# Side-chain changes in an antibody Fv modelled against TnpV

The target was the bacterial protein TnpV, or possibly one domain of it. The site was a largely helical surface of charged, polar and hydrophobic residues, drawn from the middle and the C-terminal end of the sequence.

Target sequence: MDKYIFDKKNGLWYELQGDYYIPCLTLPTEKEHKPIGLWGQRHKRYLQEHKRAVYTTLLTSGKLNRYLADIDEQAAEMMFRLVEQMAGKEGVTEQLKAENSMLWVGRMNEIQARAREIVNIEIIYA

Starting Fv: VH: QVQLVQSGAEVKKPGASVKVSCKASGYIYLSDSINWMRQAPGQGLEWMGWIKLFLGGTTYADKFQGRVTFTLDTSISTAYMELSRLRSDDTAVYYCARSEKNPRLLDYWGQGTLVTVSS VL: DVVMTQSPLSLPVTLGQPASISCRSSQSLLTRSGLPLLHWYLQKPGQSPQLLIYLASFRQSGVPDRFSGSGSGTDFTLKISRVEAEDVGVYYCMQSLGSRLTFGQGTKLEIK

The two are predicted to dock like this:
Amino acid sequence: MDKYIFDKKNGLWYELQGDYYIPCLTLPTEKEHKPIGLWGQRHKRYLQEHKRAVYTTLLTSGKLNRYLADIDEQAAEMMFRLVEQMAGKEGVTEQLKAENSMLWVGRMNEIQARAREIVNIEIIYA
Amino acid sequence: QVQLVQSGAEVKKPGASVKVSCKASGYIYLSDSINWMRQAPGQGLEWMGWIKLFLGGTTYADKFQGRVTFTLDTSISTAYMELSRLRSDDTAVYYCARSEKNPRLLDYWGQGTLVTVSS
Amino acid sequence: DVVMTQSPLSLPVTLGQPASISCRSSQSLLTRSGLPLLHWYLQKPGQSPQLLIYLASFRQSGVPDRFSGSGSGTDFTLKISRVEAEDVGVYYCMQSLGSRLTFGQGTKLEIK
């Protein structure tokens, strides 16, 4: 259930308070309230355990959620680009999927595993 | 989409200073940096340094240390590069460009600002 | 500092023919994960540089597939399979592994 919704007919934002949506008088800063995905949660844990000064500064400045939401997007984008480029270079194409779907699945799973390792090393645990 | 729009061309005398602006529009991550490069006429690209947008420090290339200052005005989404004690060999086109923390590639560039230093 | 060396510095090419540009670094550009931090830019006449290839071999969105990049470690190559008139300009490689970003000297591609 979204924390904020926009009513196009009246031009107002509404914020979820308990079970009810209540009008906001100002536009919410969506990134500062966006739920954090799996990548952002992993990076948050890394900051808490290994980069405590950075974590504390982000928390006390009110920028932590926005920063973690940025990490979610950056990790997802890198994941997508790595998989796309590796699949193209290794011949894991729609043609292969049509010709031999089980081989395609196996190779795609391997590519995704390698891409996840790179994203972890370069973005999440860095 | 990120756009970087730089201030207009400048003509300066030796010994003066120049301040080039770089206004960003579109979404910029908190971990991003604004990089500054220059290109003398007929020459290649030269990196001058960068400024981080949050928890920011600056890094200056050694050649420019002591002569260049990078600043930010976050209220108007604008970065500045000021180069002092200008010499005729500072005549160049100056560029700003955005980089993400990882990878550190220059994916969005300003249009460039010609600075001419002549007596 | 990481020194980037391009060759050739001037590359006259007949339309429709392939072109190849080399870039060498003074040290390996691989990260711990094996990611090559080498990028290619094209500066068309009168324009700002634009990103073509990043991480040695990934095409930026909107870049035609006749452009390809390869290499890892210290030796990198940009290839154009069939040169078109709009490919004219100066090509730069850039490394982003070191604390300072450094560019190659540039390769000017011209039509014969």

All structures and effects on binding described here came from computational prediction, not from laboratory measurement. Numbering is sequential along each chain and follows no antibody scheme. Binder residues are marked VH or VL, and unmarked residues belong to the target. Each trial modified the current lead, beginning with the starting Fv.

## 1. VL Thr31Arg

After VL Thr31Arg, the predicted affinity was higher. This CDR-L1 threonine had hydrogen-bonded to Glu122 and rested against it, and arginine kept the packing while forming a salt bridge. A positive side chain complements a carboxylate, although the contacts alone did not establish that the bridge caused the gain. The variant became the current lead.

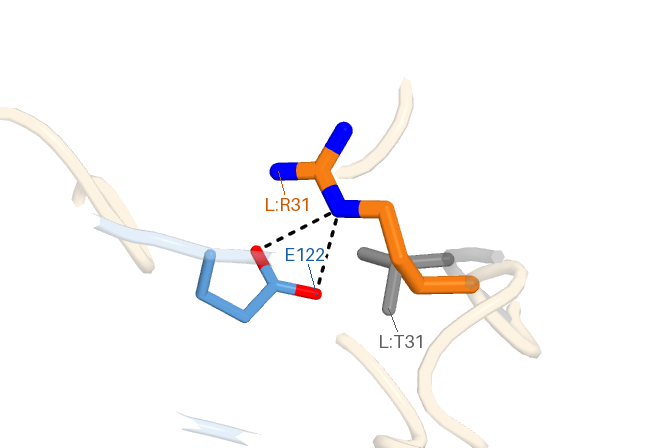
VL Thr31Arg beside Glu122, with the old side chain in gray, the new one in orange and the target in blue. These views use one predicted model apiece and draw its polar contacts as dashes; the discussion ignores those that don't recur across predictions.

## 2. VH Lys101Leu

The VH Lys101Leu variant was predicted to bind far worse and was discarded. In CDR-H3, lysine had lain against the terminal Ala126 and hydrogen-bonded to its backbone. With leucine, the Fv could not be placed reliably on the target. The shorter, branched side chain may have lacked the reach or shape to engage this chain end.

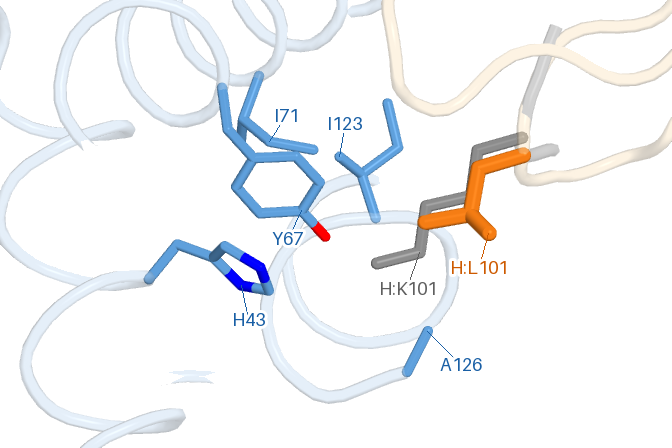
VH Lys101Leu with target His43, Tyr67, Ile71, Ile123 and Ala126.

## 3. VH Tyr27Phe

The computed affinity of the VH Tyr27Phe variant came out behind that of the current lead. The CDR-H1 tyrosine had hydrogen-bonded to Arg66 and Asp70, whereas phenylalanine touched Leu25 instead. Neighboring VH Ile28 also lost its backbone hydrogen bond to Arg66. The hydroxyl probably held the ring at this charged patch, and tyrosine was retained.

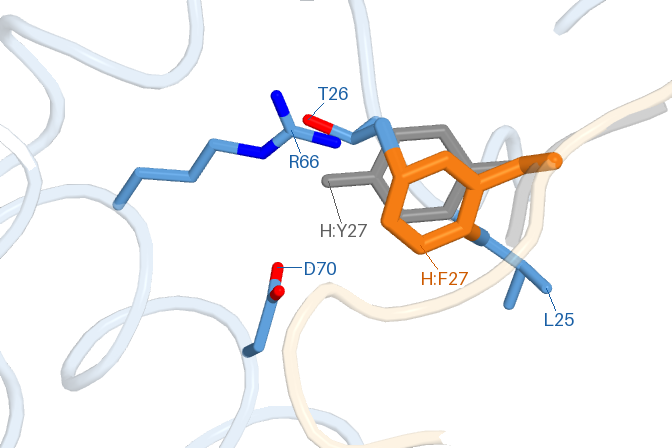
VH Tyr27Phe with target Leu25, Thr26, Arg66 and Asp70, the old binder superimposed on the new pose.

## 4. VH Ile28Trp, VH Ser31His, VH Phe54Gln and VL Phe58Asn

Combining VH Ile28Trp, VH Ser31His, VH Phe54Gln and VL Phe58Asn sent predicted binding sharply down, and none was kept. In CDR-H1, the VH Ile28 backbone had hydrogen-bonded to Arg66, and VH Ser31 to Gln74. VH Phe54 in CDR-H2 had covered Leu58 and Lys63, while VL Phe58 in CDR-L2 had covered Leu82 and Gln85. The variant gave no dependable binding arrangement. Lost aromatic packing or crowding in CDR-H1 could have contributed, but no single change could be blamed.

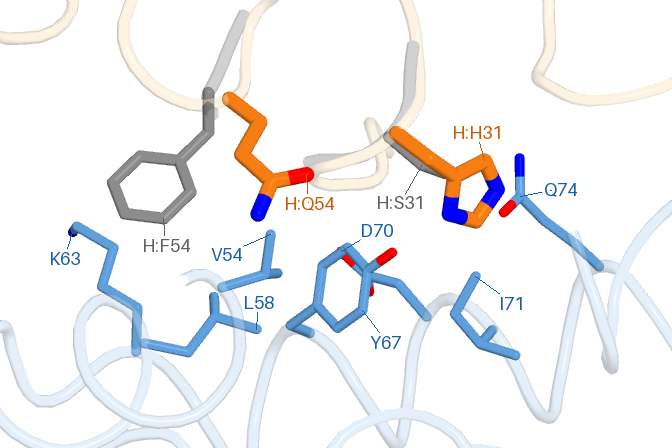
VH Phe54Gln and VH Ser31His, overlaid on the earlier design's pose, with target residues including Leu58, Lys63, Tyr67 and Gln74.

## 5. VH Asp32Gly

After VH Asp32Gly, the modelled affinity was lower, so aspartate stayed. This CDR-H1 residue had hydrogen-bonded to Gln74, and glycine made no lasting contact. VH Ser31 gained packing against Tyr67, but the losses included the VH Ile28 bond to Arg66 and the VH Glu100 salt bridge to Arg81. Glycine may have loosened the loop as well as removing a polar contact.

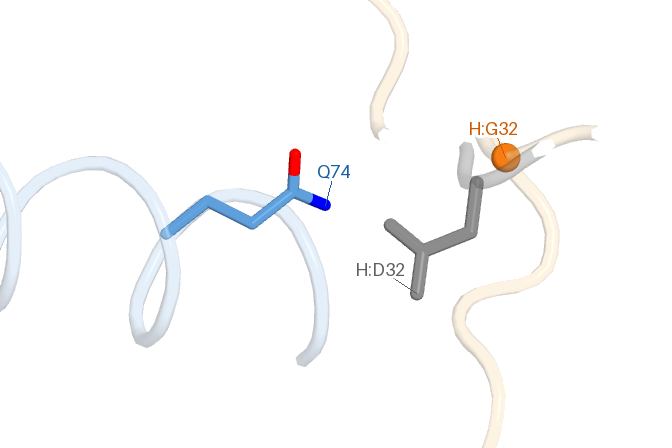
VH Asp32Gly beside target Gln74.

## 6. VH Tyr29Asn

The VH Tyr29Asn variant was expected to bind far worse and was dropped. This CDR-H1 tyrosine had stretched across Asp70, Glu73 and Gln74 and hydrogen-bonded to Glu77. With asparagine, the position of the Fv became uncertain. A small amide probably could not replace a broad ring lying along the helix.

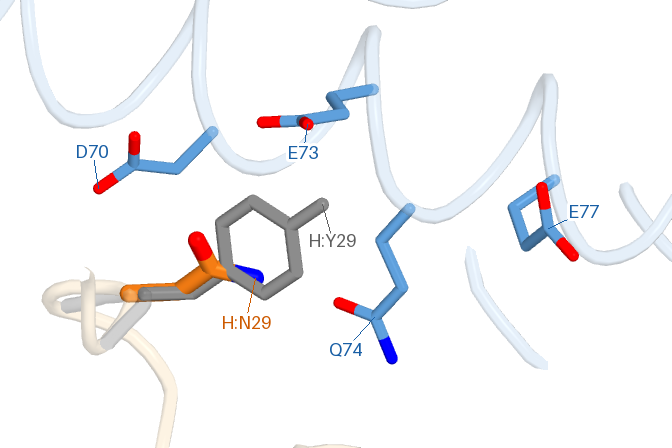
VH Tyr29Asn with target Asp70, Glu73, Gln74 and Glu77.

## 7. VL Arg31Gly

The predicted affinity of the VL Arg31Gly variant came out about even with that of the current lead. Glycine gave up the packing and salt bridge with Glu122. Nearby, however, VL Arg32 gained a hydrogen bond to the Ile121 backbone and VL Ser33 met Ile118. The bridge thus appeared dispensable, perhaps because the rest of CDR-L1 compensated. Arginine remained in place.

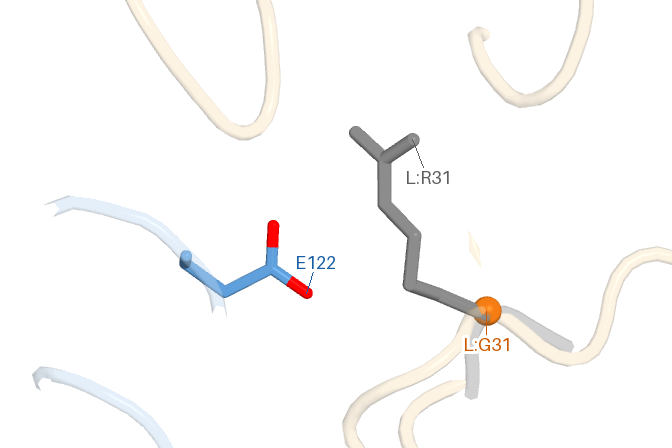
VL Arg31Gly beside target Glu122.

## 8. VH Glu100Arg

With VH Glu100Arg, predicted binding went up, and the change was carried forward. The CDR-H3 glutamate had formed a salt bridge with Arg81 but also sat near the negatively charged Glu77. Arginine packed against Gln74 and formed no salt bridge. Relief of the repulsion from Glu77 plausibly outweighed the lost pairing.

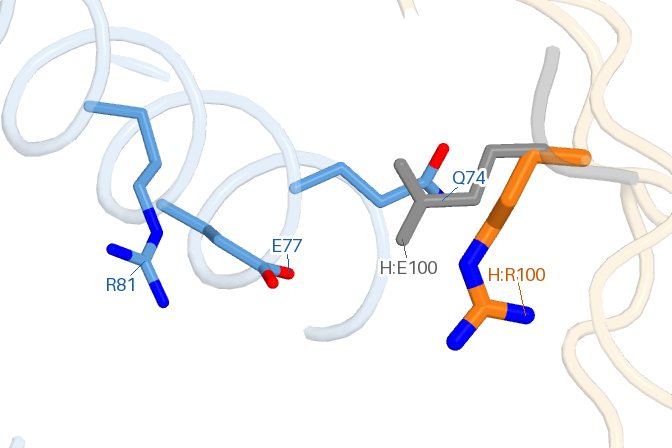
VH Glu100Arg with target Gln74, Glu77 and Arg81.

## 9. VH Lys101Phe

After VH Lys101Phe, the computed affinity was about the same, and lysine was kept. The ring traded lysine's hydrogen bond to the Ala126 backbone for packing on that residue, while VH Asn102 gained a backbone hydrogen bond to Gln74. A positive charge was apparently not essential here. Phenylalanine may have had the reach that leucine lacked, although the two were tested with different neighbors at VH position 100.

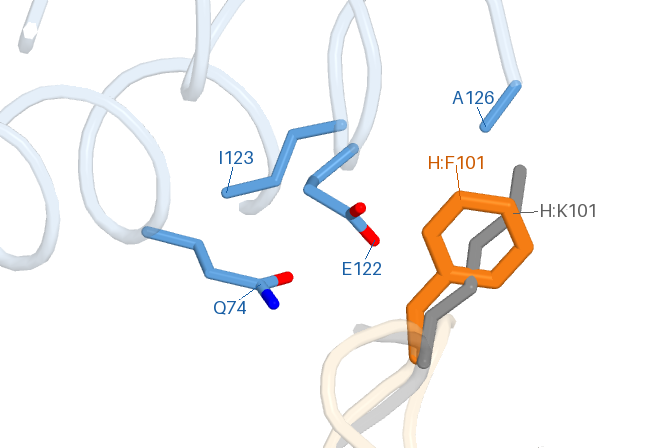
VH Lys101Phe with target Gln74, Glu122, Ile123 and Ala126, the old binder superimposed on the new pose.

## 10. VH Tyr29Arg

The VH Tyr29Arg variant was predicted to bind far worse and was set aside. In the current lead, tyrosine lay against Asp70 and Gln74 and hydrogen-bonded to Glu73. Arginine still touched Asp70 and formed a salt bridge with Glu73, but no longer covered Gln74. VH Ser31 also lost its bond to Gln74, and VH Tyr27 its packing on Lys31 and Asp70. Together with the asparagine result, this suggested that the ring seated CDR-H1 in a way that polar contacts could not.

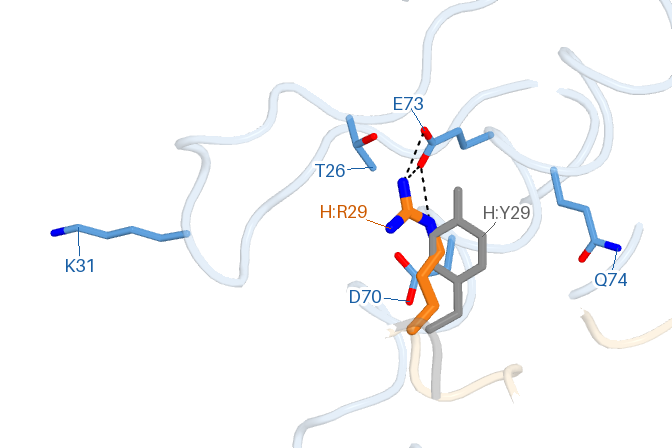
VH Tyr29Arg with target Thr26, Lys31, Asp70, Glu73 and Gln74.

## 11. VH Asn102Phe

The modelled affinity of the VH Asn102Phe variant came out ahead, making it the current lead. The CDR-H3 asparagine had touched Glu122 and hydrogen-bonded to its backbone. Phenylalanine lost that bond but spread across Met78, Glu122 and Ile123. New hydrogen bonds also joined VH Lys101 to the Ile123 backbone and the VL Arg59 backbone to Gln85. Burial of the nonpolar methionine and isoleucine side chains was a likely source of the gain.

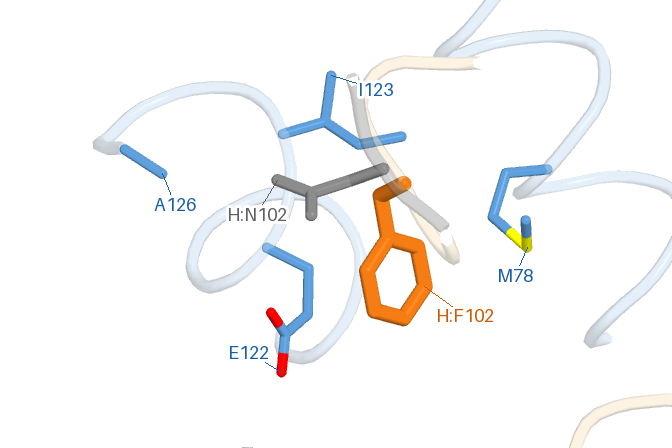
VH Asn102Phe with target Met78, Glu122, Ile123 and Ala126.

## 12. VH Leu105Ala

With VH Leu105Ala, predicted binding stayed roughly flat, and the change was not adopted. Neither side chain at this CDR-H3 position touched the target consistently, which may explain the tolerance. VH Tyr29 gained packing on Glu73 and VH Arg100 a salt bridge with Glu77, without evident benefit.

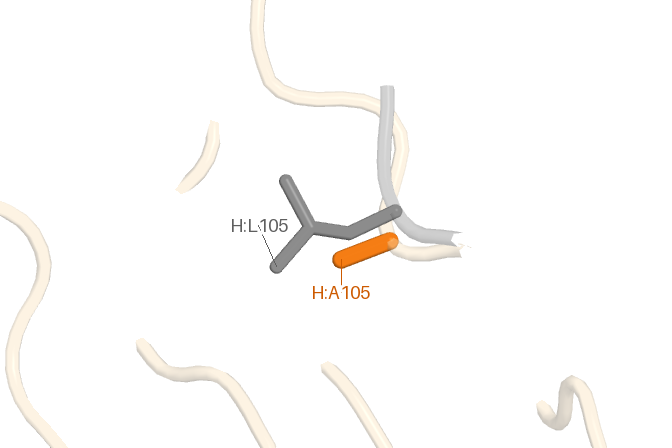
VH Leu105Ala, with no target residue near enough to be shown.

## 13. VH Ser31Thr

After VH Ser31Thr, the expected affinity was essentially unchanged, so serine stayed. Threonine preserved the hydrogen bond from CDR-H1 to Gln74 and added packing against Tyr67 and Ile71. Either small hydroxyl residue seemed adequate, and the contacts did not explain why the added packing brought no gain.

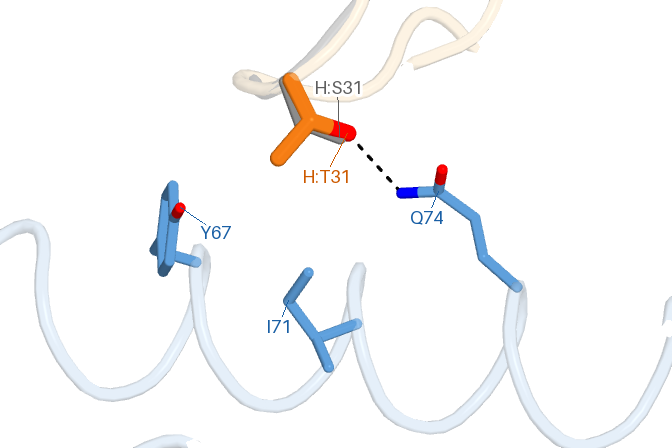
VH Ser31Thr with target Tyr67, Ile71 and Gln74.

## 14. VH Ser99Leu, VH Arg100Pro, VL Arg32Lys and VL Gln60Glu

The variant carrying VH Ser99Leu, VH Arg100Pro, VL Arg32Lys and VL Gln60Glu was predicted to bind better and became the current lead. VH position 99 in CDR-H3 and VL position 60 in CDR-L2 made no persistent contact before or after. Proline gave up arginine's contact with Gln74, and VL Lys32 in CDR-L1 rested on Ile121 as its predecessor had.

Elsewhere, VH Phe102 reached Ile118 and VH Pro103 met Met78. VH Tyr29 exchanged its hydrogen bond to Glu73 for packing, and VH Ile28 lost its bond to Arg66. CDR-H3 may have settled more closely onto the hydrophobic patch, but no individual change could be credited.

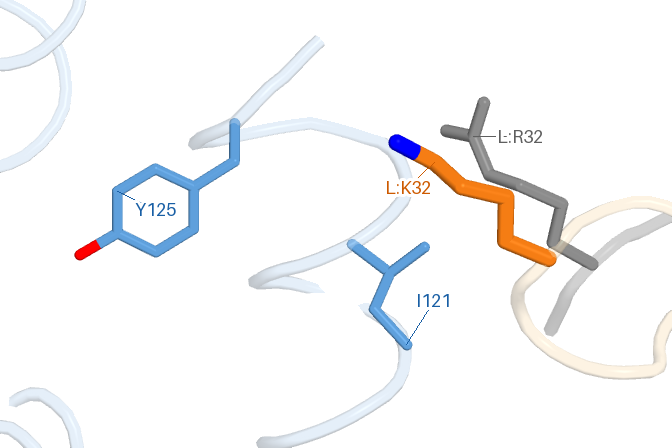
VL Arg32Lys with target Ile121 and Tyr125.

## 15. VH Leu55Asn

The computed affinity of the VH Leu55Asn variant came out about level with that of the current lead, and leucine was retained. The CDR-H2 leucine had packed against Thr57, which asparagine only grazed. Adjacent VH Phe54 picked up Val54 and replaced its packing on Lys63 with a backbone hydrogen bond, possibly offsetting the loss.

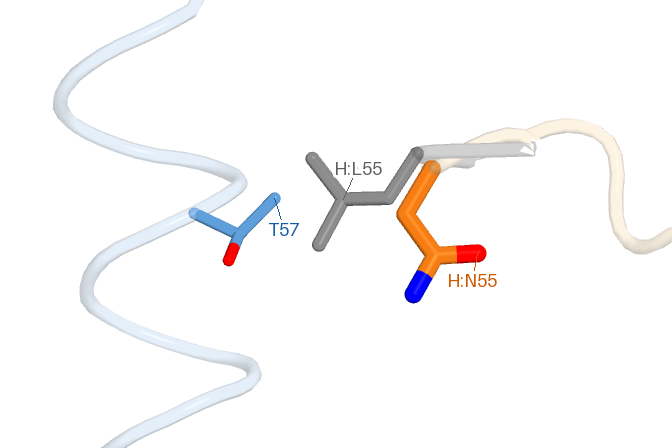
VH Leu55Asn beside target Thr57, the old binder superimposed on the new pose.

## Final design

The best design was that of trial 14, which had a confidently modelled interface and was predicted to bind far better than the starting Fv. Its net changes were VH Ser99Leu, VH Glu100Pro, VH Asn102Phe, VL Thr31Arg, VL Arg32Lys and VL Gln60Glu.

Final Fv: VH: QVQLVQSGAEVKKPGASVKVSCKASGYIYLSDSINWMRQAPGQGLEWMGWIKLFLGGTTYADKFQGRVTFTLDTSISTAYMELSRLRSDDTAVYYCARLPKFPRLLDYWGQGTLVTVSS VL: DVVMTQSPLSLPVTLGQPASISCRSSQSLLRKSGLPLLHWYLQKPGQSPQLLIYLASFRESGVPDRFSGSGSGTDFTLKISRVEAEDVGVYYCMQSLGSRLTFGQGTKLEIK

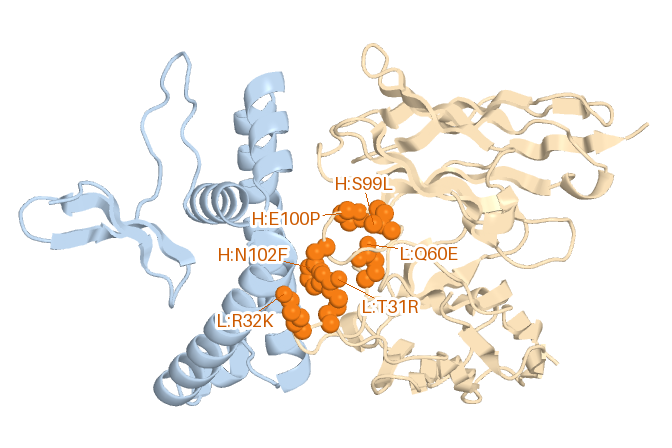
The whole final complex, with the target in pale blue, the binder in pale orange and side chains that differ from the start as orange spheres.

## What the predictions favored

Along the target helix from Arg66 to Gln74, the predictions favored tyrosines at VH positions 27 and 29, apparently for the hydroxyl of the first and the ring of the second. Serine or threonine suited VH position 31, and aspartate was preferred to glycine at VH position 32. In CDR-H3, they favored an aromatic side chain at VH position 102 against Met78, Ile118 and Ile123, lysine or phenylalanine at VH position 101 to reach Ala126, and a non-acidic residue at VH position 100.

Around this core, CDR-L1 covered Ile118, Ile121 and Glu122 without requiring a salt bridge. VH Phe54 and VL Phe58 supplied aromatic packing near Leu58 and Leu82, respectively, although neither was tested alone. VH positions 55 and 105 tolerated the smaller residues tried. The predictions argued most strongly against asparagine or arginine in place of VH Tyr29, leucine at VH position 101, and enlarging CDR-H1 side chains while removing both flanking phenylalanines.